# Mutating a nanobody against a Bacillaceae SCP2 domain-containing protein

The nanobody covers a patch of helix, strand and loop on its target, an SCP2 domain-containing protein from Bacillaceae. The helices present arginines beside leucine and aromatic side chains, while the loops mix glycines with polar, acidic and nonpolar residues.

Target sequence: MRESIELFANEVGGKAHILQLIKKLDLCLKLESEKEEVYLVFKGGRVELLTSNLNSQFQITIKGSEASIAGLLKGEFKLRQGLRWGYYTVEDGPFRDLLVLESIFYLARPLSA

Starting nanobody sequence: EVQLLESGGGEVQPGGSLRLSCAASGFTISSYGMSWYRQAPGKQREWVSTIDVQGGTNYAESVKGRFTISRDNAKNTLYLQMSSLRAEDTAVYYCAKIIDFDDMDDYGGYQYWGQGTLVTVKP

Predicted structure:
Amino acid sequence: MRESIELFANEVGGKAHILQLIKKLDLCLKLESEKEEVYLVFKGGRVELLTSNLNSQFQITIKGSEASIAGLLKGEFKLRQGLRWGYYTVEDGPFRDLLVLESIFYLARPLSA
Amino acid sequence: EVQLLESGGGEVQPGGSLRLSCAASGFTISSYGMSWYRQAPGKQREWVSTIDVQGGTNYAESVKGRFTISRDNAKNTLYLQMSSLRAEDTAVYYCAKIIDFDDMDDYGGYQYWGQGTLVTVKP
């Protein structure tokens, strides 16, 4: 999972249109797999990865297999399609922010090599 | 219209087994990931298990090795086989389907829910 987050962070940093979407977010996203949980904090037009125990208010949790979360972060499918397929779950959280996250993850997809 | 009808709940001794069923209508269960959730009295609803469209399964840590999710696509029915039951498994169990993207926000949430079936593990 961490390798996919590093790839995502690298792609995001180089794409102005994605940075514009990130400016719309003020949230902590928890990504939970069978092996670990990590946090993506979107604040002030930036995204930070946190792996320490966070006493914070996270607004959205995506829970799934490490492979499914990696596929989401690489933009291999749209977030809502993975939900439909059951690759991961989201129990609650602001739907508007989920749609912004969907756009961010899909647009961060590395273009063909 | 989407309908989810859970059954198979009841009272059981610790260490016992139950099989829950969820009869689905209004959609084809093989086209969606399907989930079980549970809610104990006075607690928030929690995720238990999901089966994806490819048949891959995932479980909450508290139930791994004891519960098995499955489905019968010909019967349009989802199952949860529960074994080695403990007092902390006492809850109302809900079958759940992700809402269609066109219907999102109409229900105020992400899931269609059944009526639930009560599982009581005696102390």
């Amino acid at each position: 999972m961490r390798e996919s987050i590093e790839l995502f962070a690298n792609e995001v940093g180089g794409k102005a249109h994605i940075l514009q979407l990130i400016k719309k977010l003020d949230l902590c996203l928890k990504l939970e797999s069978e092996k670990e949980e990590v946090y993506l904090v979107f604040k002030g037009g930036r995204v930070e990865l946190l792996t320490s125990n966070l006493n914070s208010q996270f607004q959205i949790t995506i829970k799934g297999s490490e492979a499914s979360i990696a596929g989401l972060l690489k933009g291999e499918f749209k977030l809502r399609q993975g939900l439909r397929w059951g690759y991961y779950t989201v129990e609650d959280g602001p739907f508007r922010d989920l749609l912004v996250l969907e756009s961010i993850f899909y647009l961060a997809r590395p273009l063909s090599a | 219209e989407v309908q989810l009808l859970e059954s198979g709940g009841g009272e059981v001794q610790p260490g016992g087994s139950l099989r829950l069923s969820c009869a689905a209508s209004g959609f084809t269960i093989s086209s969606y990931g399907m989930s079980w959730y549970r809610q104990a009295p006075g607690k928030q609803r929690e995720w238990v298990s999901t089966i994806d469209v490819q048949g891959g399964t995932n479980y909450a840590e508290s139930v791994k090795g004891r519960f098995t999710i499955s489905r019968d696509n010909a019967k349009n029915t989802l199952y949860l086989q529960m074994s080695s039951l403990r007092a902390e498994d006492t809850a109302v169990y809900y079958c759940a389907k992700i809402i269609d993207f066109d219907d999102m926000d109409d229900y105020g949430g992400y899931q269609y829910w059944g009526q639930g079936t009560l599982v009581t593990v005696k102390p």

All structures and changes in binding here come from computation, not measurement. Numbering is sequential along each chain and follows no antibody scheme. Each mutant is made from the best design so far, called the parent sequence.

## 1. M to Y at position 104

In the binder's CDR3, M104 rests against target F95. Compared with the starting sequence, the mutation is predicted to enhance affinity, and it is carried forward.

Y104 keeps the contact, and binder Y110 gains a hydrogen bond to the backbone of target F95. An aromatic ring may fit against the phenylalanine better than flexible methionine does, steadying the loop.

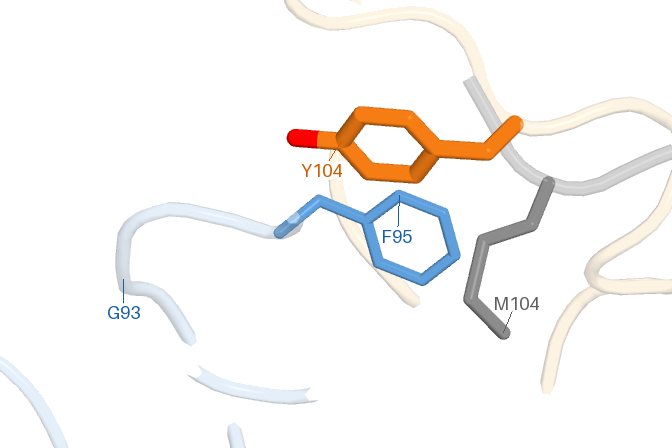
M to Y at position 104 beside target G93 and F95, with the old side chain in gray, the new one in orange and target residues in blue. Each close-up shows one of several predicted models, with close polar atoms joined by dashes; the text goes by what most predictions agree on, which may be fewer bonds.

## 2. Y to T at position 32 and Y to R at position 104

Binder Y32, in CDR1, lies against target R84, and binder Y104 against target F95. Predicted binding after both mutations is on par with that of the parent sequence, which stays unchanged.

T32 hydrogen bonds to the backbone of target R84, while R104 makes no lasting contact. A gain at one site may offset a loss at the other, or both effects may be small.

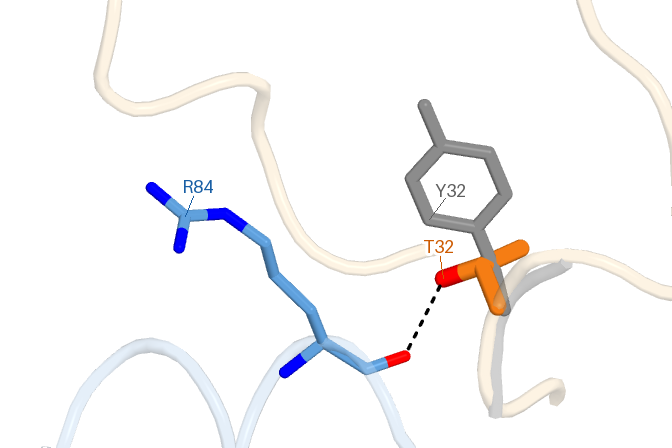
Y to T at position 32, beside target R84.

## 3. D to T at position 52

D52, in the binder's CDR2, sits against target G86 and Y87. In the model, the T52 form performs on a par with the parent sequence and is not kept.

T52 packs only against Y87. Elsewhere, the backbone of binder S31 gains a hydrogen bond to target R84, binder Y37 gains one to target E91, and binder I98 loses its packing against R84. These shifts may cancel out.

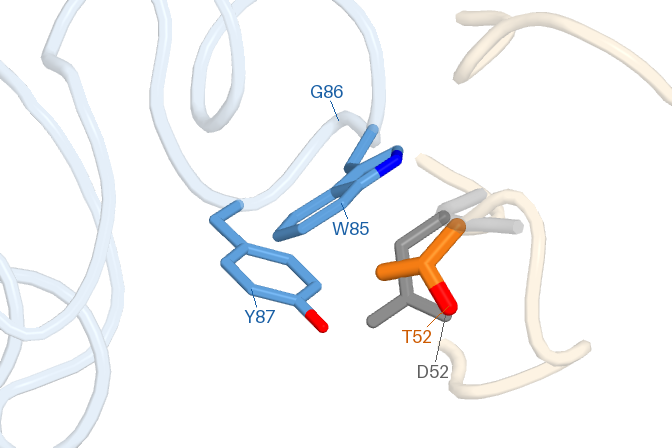
D to T at position 52, with target W85, G86 and Y87.

## 4. S to F at position 31 and D to S at position 52

Binder S31, in CDR1, only grazes target R84, while binder D52 contacts target G86 and Y87. The pair is predicted to reduce affinity sharply relative to the parent sequence.

The mutant cannot be placed reliably on the target. Phenylalanine may crowd the helix, or serine may be too small to support the loop contact, but neither mutation is tested alone.

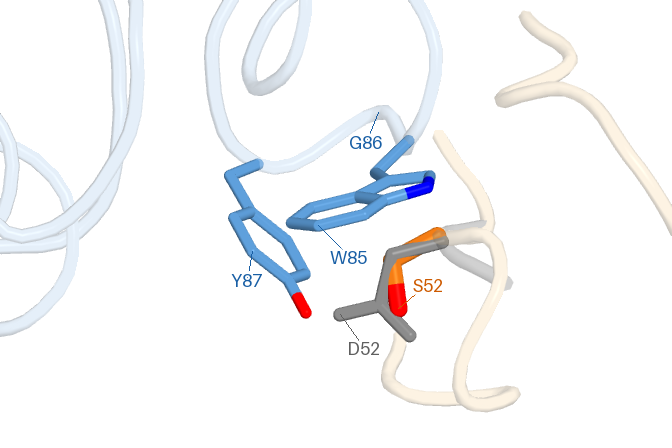
D to S at position 52, overlaid on the parent's pose near target W85, G86 and Y87.

## 5. Q to P at position 54

In the parent sequence, Q54 of CDR2 just brushes target Y87. Computed binding after the mutation is far worse than the parent's.

No dependable bound structure emerges. Losing so light a contact hardly explains this. Proline more likely distorts the backbone next to binder V53, which forms a main-chain hydrogen bond with target W85.

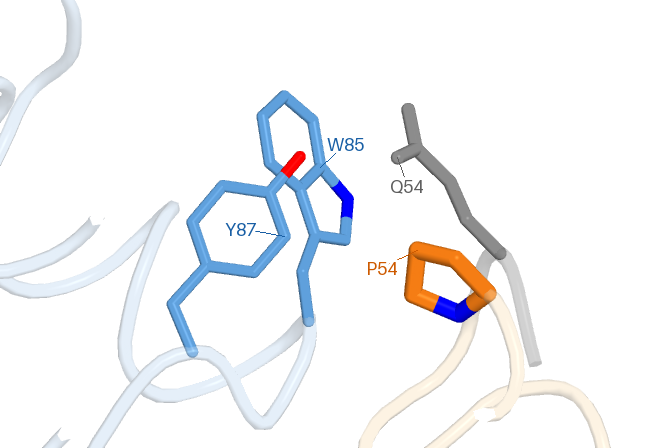
Q to P at position 54, with target W85 and Y87.

## 6. Y to A at position 110

Binder Y110, in CDR3, nestles among target V90, D92, G93, F95 and L98, and hydrogen bonds to the backbones of G93 and F95. The A110 form is predicted to perform far worse than the parent sequence.

Its position on the target is uncertain. A methyl group presumably cannot replace either the ring's packing or the hydroxyl's hydrogen bonding.

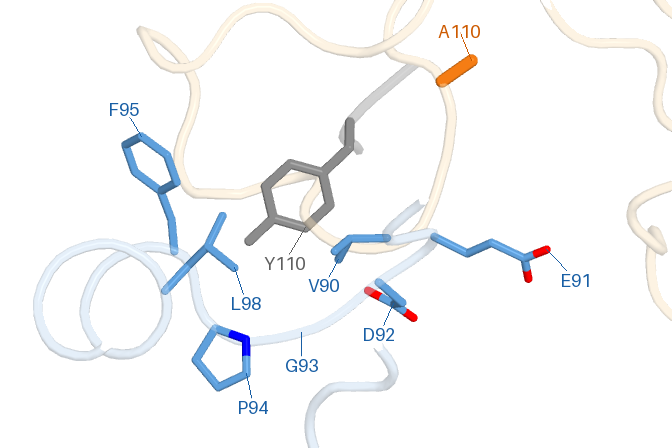
Y to A at position 110, overlaid on the parent's pose among target V90 through F95 and L98.

## 7. F to Y at position 101

F101, in the binder's CDR3, packs against target R80, L83 and F95. Adding the hydroxyl is predicted to reduce affinity compared with the parent sequence.

Y101 still lies against R80 and hydrogen bonds to the backbones of target R80 and Q81, but no longer packs against L83 or F95. Binder S31 gains a backbone hydrogen bond to target R84, while binder Y110 loses its bond to target F95. The new polar contacts apparently do not repay the lost nonpolar packing.

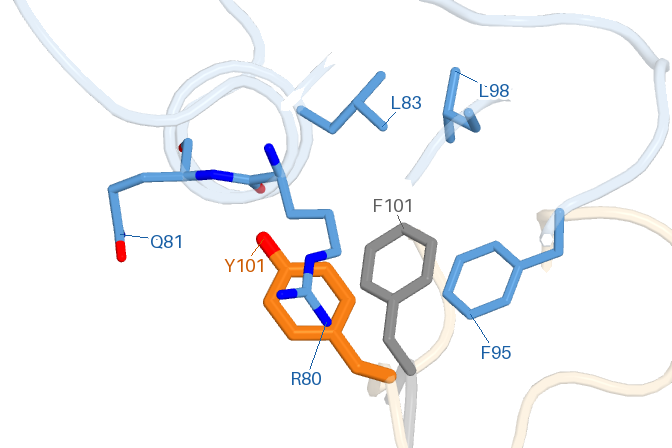
F to Y at position 101, with target R80, Q81, L83, F95 and L98.

## 8. F to S at position 101

This mutation replaces the same binder ring, which spans target R80, L83 and F95. Modelled binding is worse than that of the parent sequence.

S101 keeps only a faint contact with R80. Taken with the tyrosine mutant, this suggests that the site prefers a side chain that is both large and nonpolar.

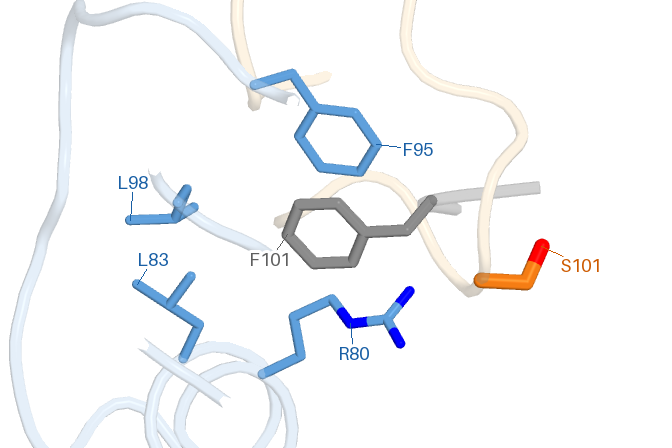
F to S at position 101, with target R80, L83, F95 and L98.

## 9. Y to N at position 110

Binder Y110 lies along the target loop from V90 to G93 and reaches F95 and L98. The N110 form performs far worse than the parent sequence in the prediction.

No convincing complex is found. Asparagine can form hydrogen bonds, but it is probably too short to reach the same backbone groups and has no ring to pack.

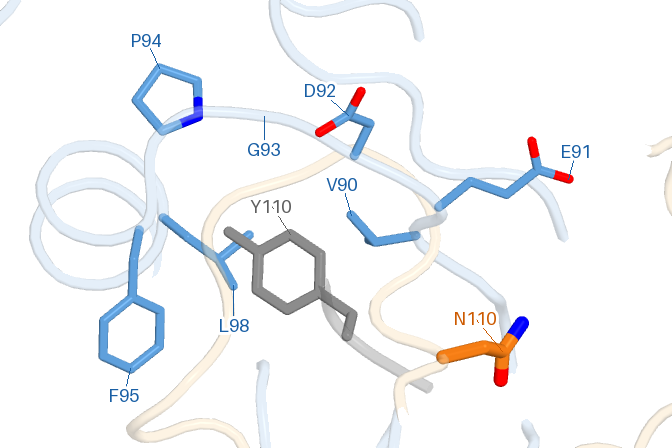
Y to N at position 110, overlaid on the parent's pose among target V90 through F95 and L98.

## 10. D to N at position 52 and N to L at position 58

In the binder's CDR2, D52 contacts target G86 and Y87, while N58 scarcely reaches target G64 and S65. Together the mutations are predicted to enhance affinity, and both enter the parent sequence.

N52 retains the aspartate's contacts and L58 settles against G64 and S65, although binder framework residue W47 loses its packing against target K63. Leucine may cover this loop better, and a neutral residue at 52 may be easier to bury. Their contributions cannot be separated.

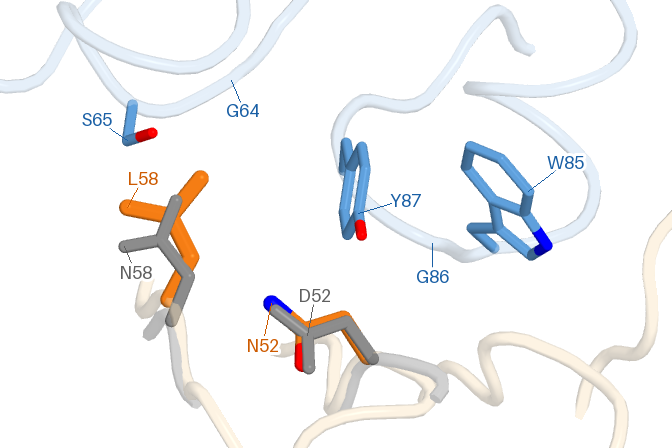
D to N at position 52 and N to L at position 58, with target G64, S65, W85, G86 and Y87.

## 11. I to E at position 98 and F to D at position 101

In the binder's CDR3, I98 touches target L83 and R84, and F101 touches target R80, L83 and F95. Binding after these mutations is expected to be far worse than that of the parent sequence.

The model gives no trustworthy binding mode. Despite its arginines, this helix seems to offer mainly a nonpolar packing surface, where burying carboxylates would be costly.

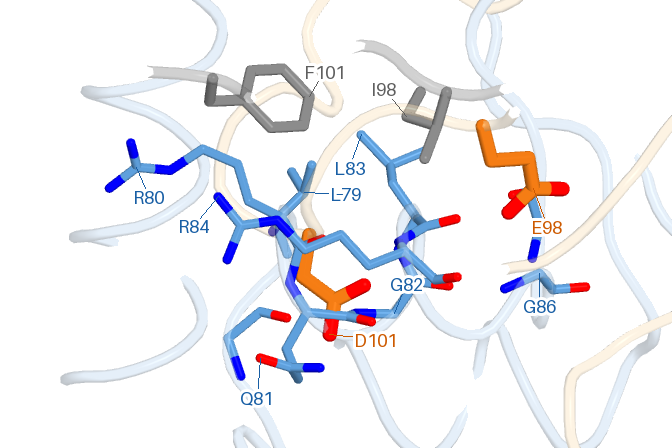
I to E at position 98 and F to D at position 101, overlaid on the parent's pose near target K78 through R84.

## 12. G to M at position 33 and Y to M at position 110

Binder G33, in CDR1, shares a backbone-to-backbone hydrogen bond with target R84. Binder Y110 contacts target V90 through G93, F95 and L98. The double methionine form is predicted to perform far worse than the parent sequence.

Its contacts cannot be assigned with confidence. Losing the tyrosine could be enough, judging by the earlier mutants at 110, but added bulk at 33 may contribute.

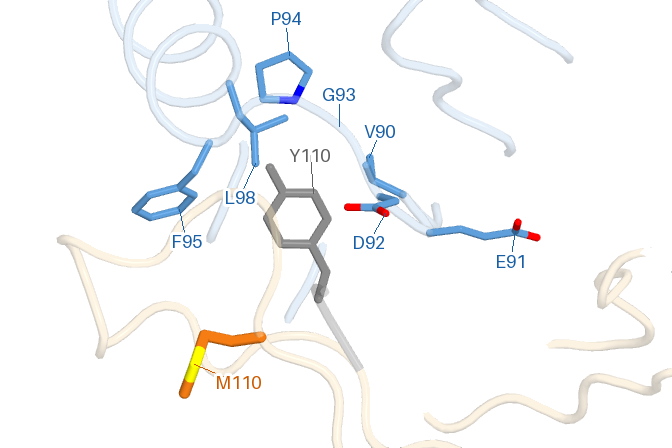
Y to M at position 110, overlaid on the parent's pose among target V90 through F95 and L98.

## 13. Q to Y at position 111

Q111, in the binder's CDR3, makes glancing contact with target V90. Compared with the parent sequence, the mutation is predicted to enhance affinity, and it is kept.

Y111 packs against V90 and hydrogen bonds to its backbone, while binder Y110 gives up its packing against target G93. Tyrosine likely suits this spot because it can engage both the nonpolar side chain and the polar main chain.

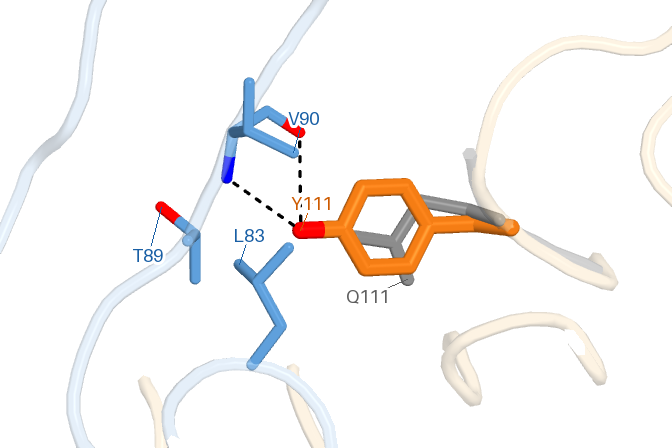
Q to Y at position 111, with target L83, T89 and V90.

## 14. G to F at position 33

Binder G33 meets target R84 backbone to backbone. Predicted binding with phenylalanine here is far worse than that of the parent sequence.

The mutant finds no well-defined seat on the target. The close approach of the main chains probably leaves no room for a ring.

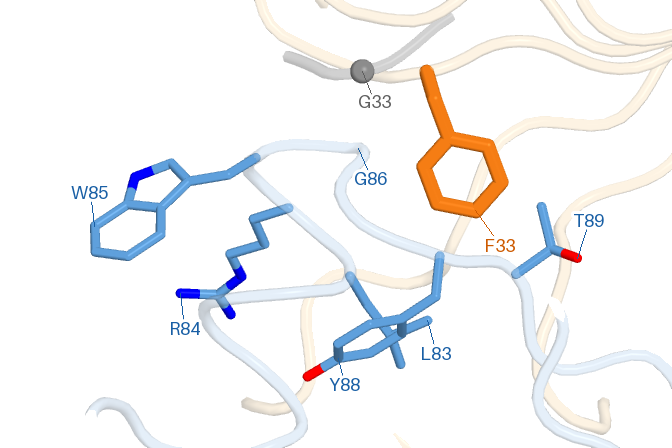
G to F at position 33, with target L83 through G86, Y88 and T89.

## 15. Q to T at position 54

Binder Q54 is in marginal contact with target Y87. The T54 form is computed to perform on a par with the parent sequence, so glutamine stays.

T54 touches Y87 just as lightly. This supports the inference that proline's effect here comes from backbone geometry.

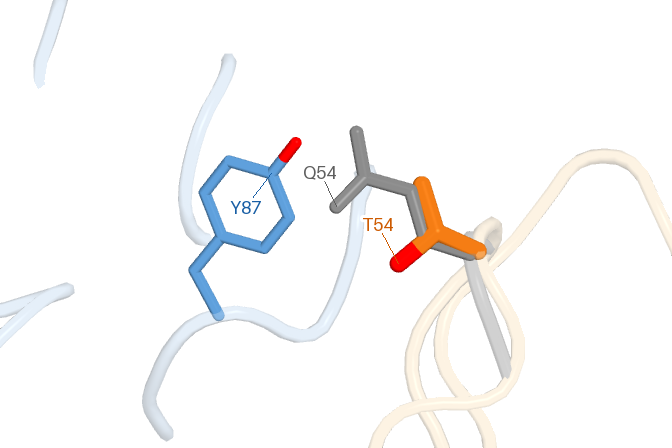
Q to T at position 54, beside target Y87.

## 16. Y to D at position 32 and I to D at position 98

Binder Y32 leans on target R84, and binder I98 on target L83. The two aspartates are predicted to reduce affinity greatly compared with the parent sequence.

No reliable complex results. Short, charged side chains probably cannot replace the packing along this helix, though each mutation's share is unknown.

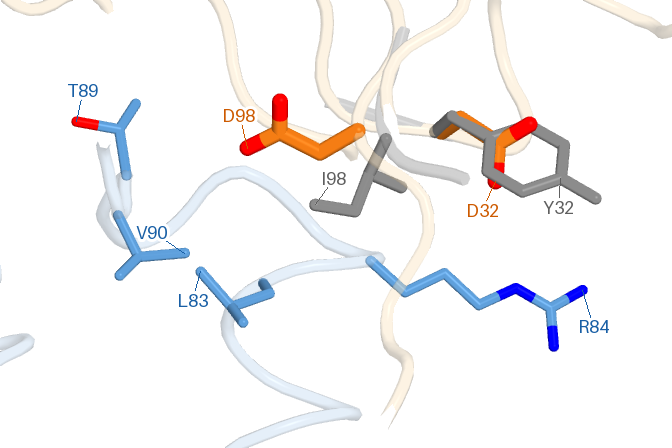
Y to D at position 32 and I to D at position 98, overlaid on the parent's pose near target L83, R84, T89 and V90.

## 17. G to Q at position 33

This mutation adds a flexible, polar side chain where binder G33 hydrogen bonds to the main chain of target R84. Modelled binding is far worse than that of the parent sequence.

The bound arrangement is unresolved. Since glutamine fares like phenylalanine, the likely cause is a lack of space or a need for glycine's backbone freedom.

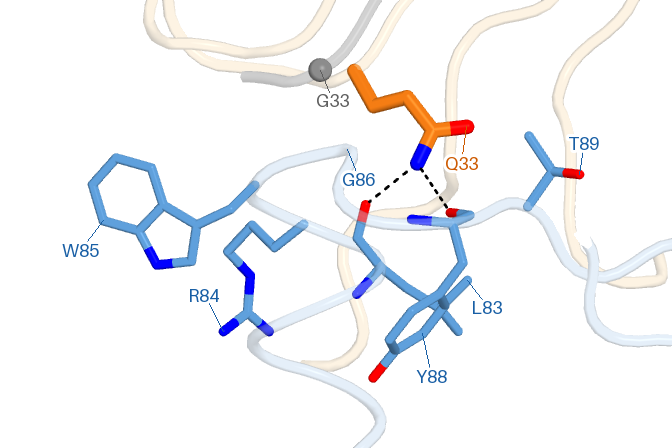
G to Q at position 33, with target L83 through G86, Y88 and T89.

## 18. Y to H at position 32

Binder Y32 rests against target R84. The H32 form is predicted to perform about as well as the parent sequence and is not carried forward.

H32 only skims target R84 and W85, which suggests that close packing by this side chain is dispensable.

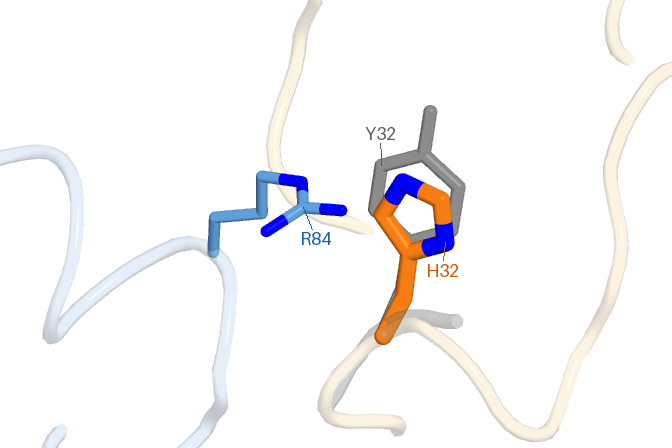
Y to H at position 32, beside target R84.

## The final design and what the target favors

The best design is mutant 13, which combines D to N at position 52, N to L at position 58, M to Y at position 104 and Q to Y at position 111. It is predicted to bind far better than the starting nanobody, and its interface is modelled with confidence.

Final nanobody sequence: EVQLLESGGGEVQPGGSLRLSCAASGFTISSYGMSWYRQAPGKQREWVSTINVQGGTLYAESVKGRFTISRDNAKNTLYLQMSSLRAEDTAVYYCAKIIDFDDYDDYGGYYYWGQGTLVTVKP

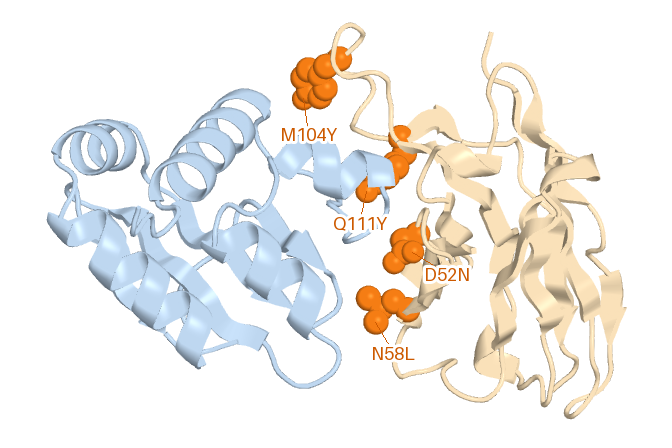
The whole final complex, with the target in pale blue, the binder in pale orange and side chains that differ from the start as orange spheres.

The predictions favor an aromatic CDR3. Binder Y110 appears central, packing against target V90, D92, F95 and L98 and hydrogen bonding to the G93 backbone. Phenylalanine at binder position 101 suits target R80, L83 and F95, while tyrosines at 104 and 111 suit target F95 and V90, respectively. Nonpolar binder I98 covers target L83, although it is never mutated alone.

In CDR1 and CDR2, the models favor glycine at 33 and an undisturbed backbone around V53, preserving main-chain hydrogen bonds to target R84 and W85. Binder N52 and L58 are favored as a pair. There is some latitude, with histidine tolerated at 32 and threonine at 52 or 54.

In the binder, the predictions argue against bulk at 33, proline at 54, polar replacements at 101, smaller side chains at 110, and F31 combined with S52. They also disfavor the acidic pairs tried opposite the target's arginine-bearing helix, where packing appears to matter more than complementary charge.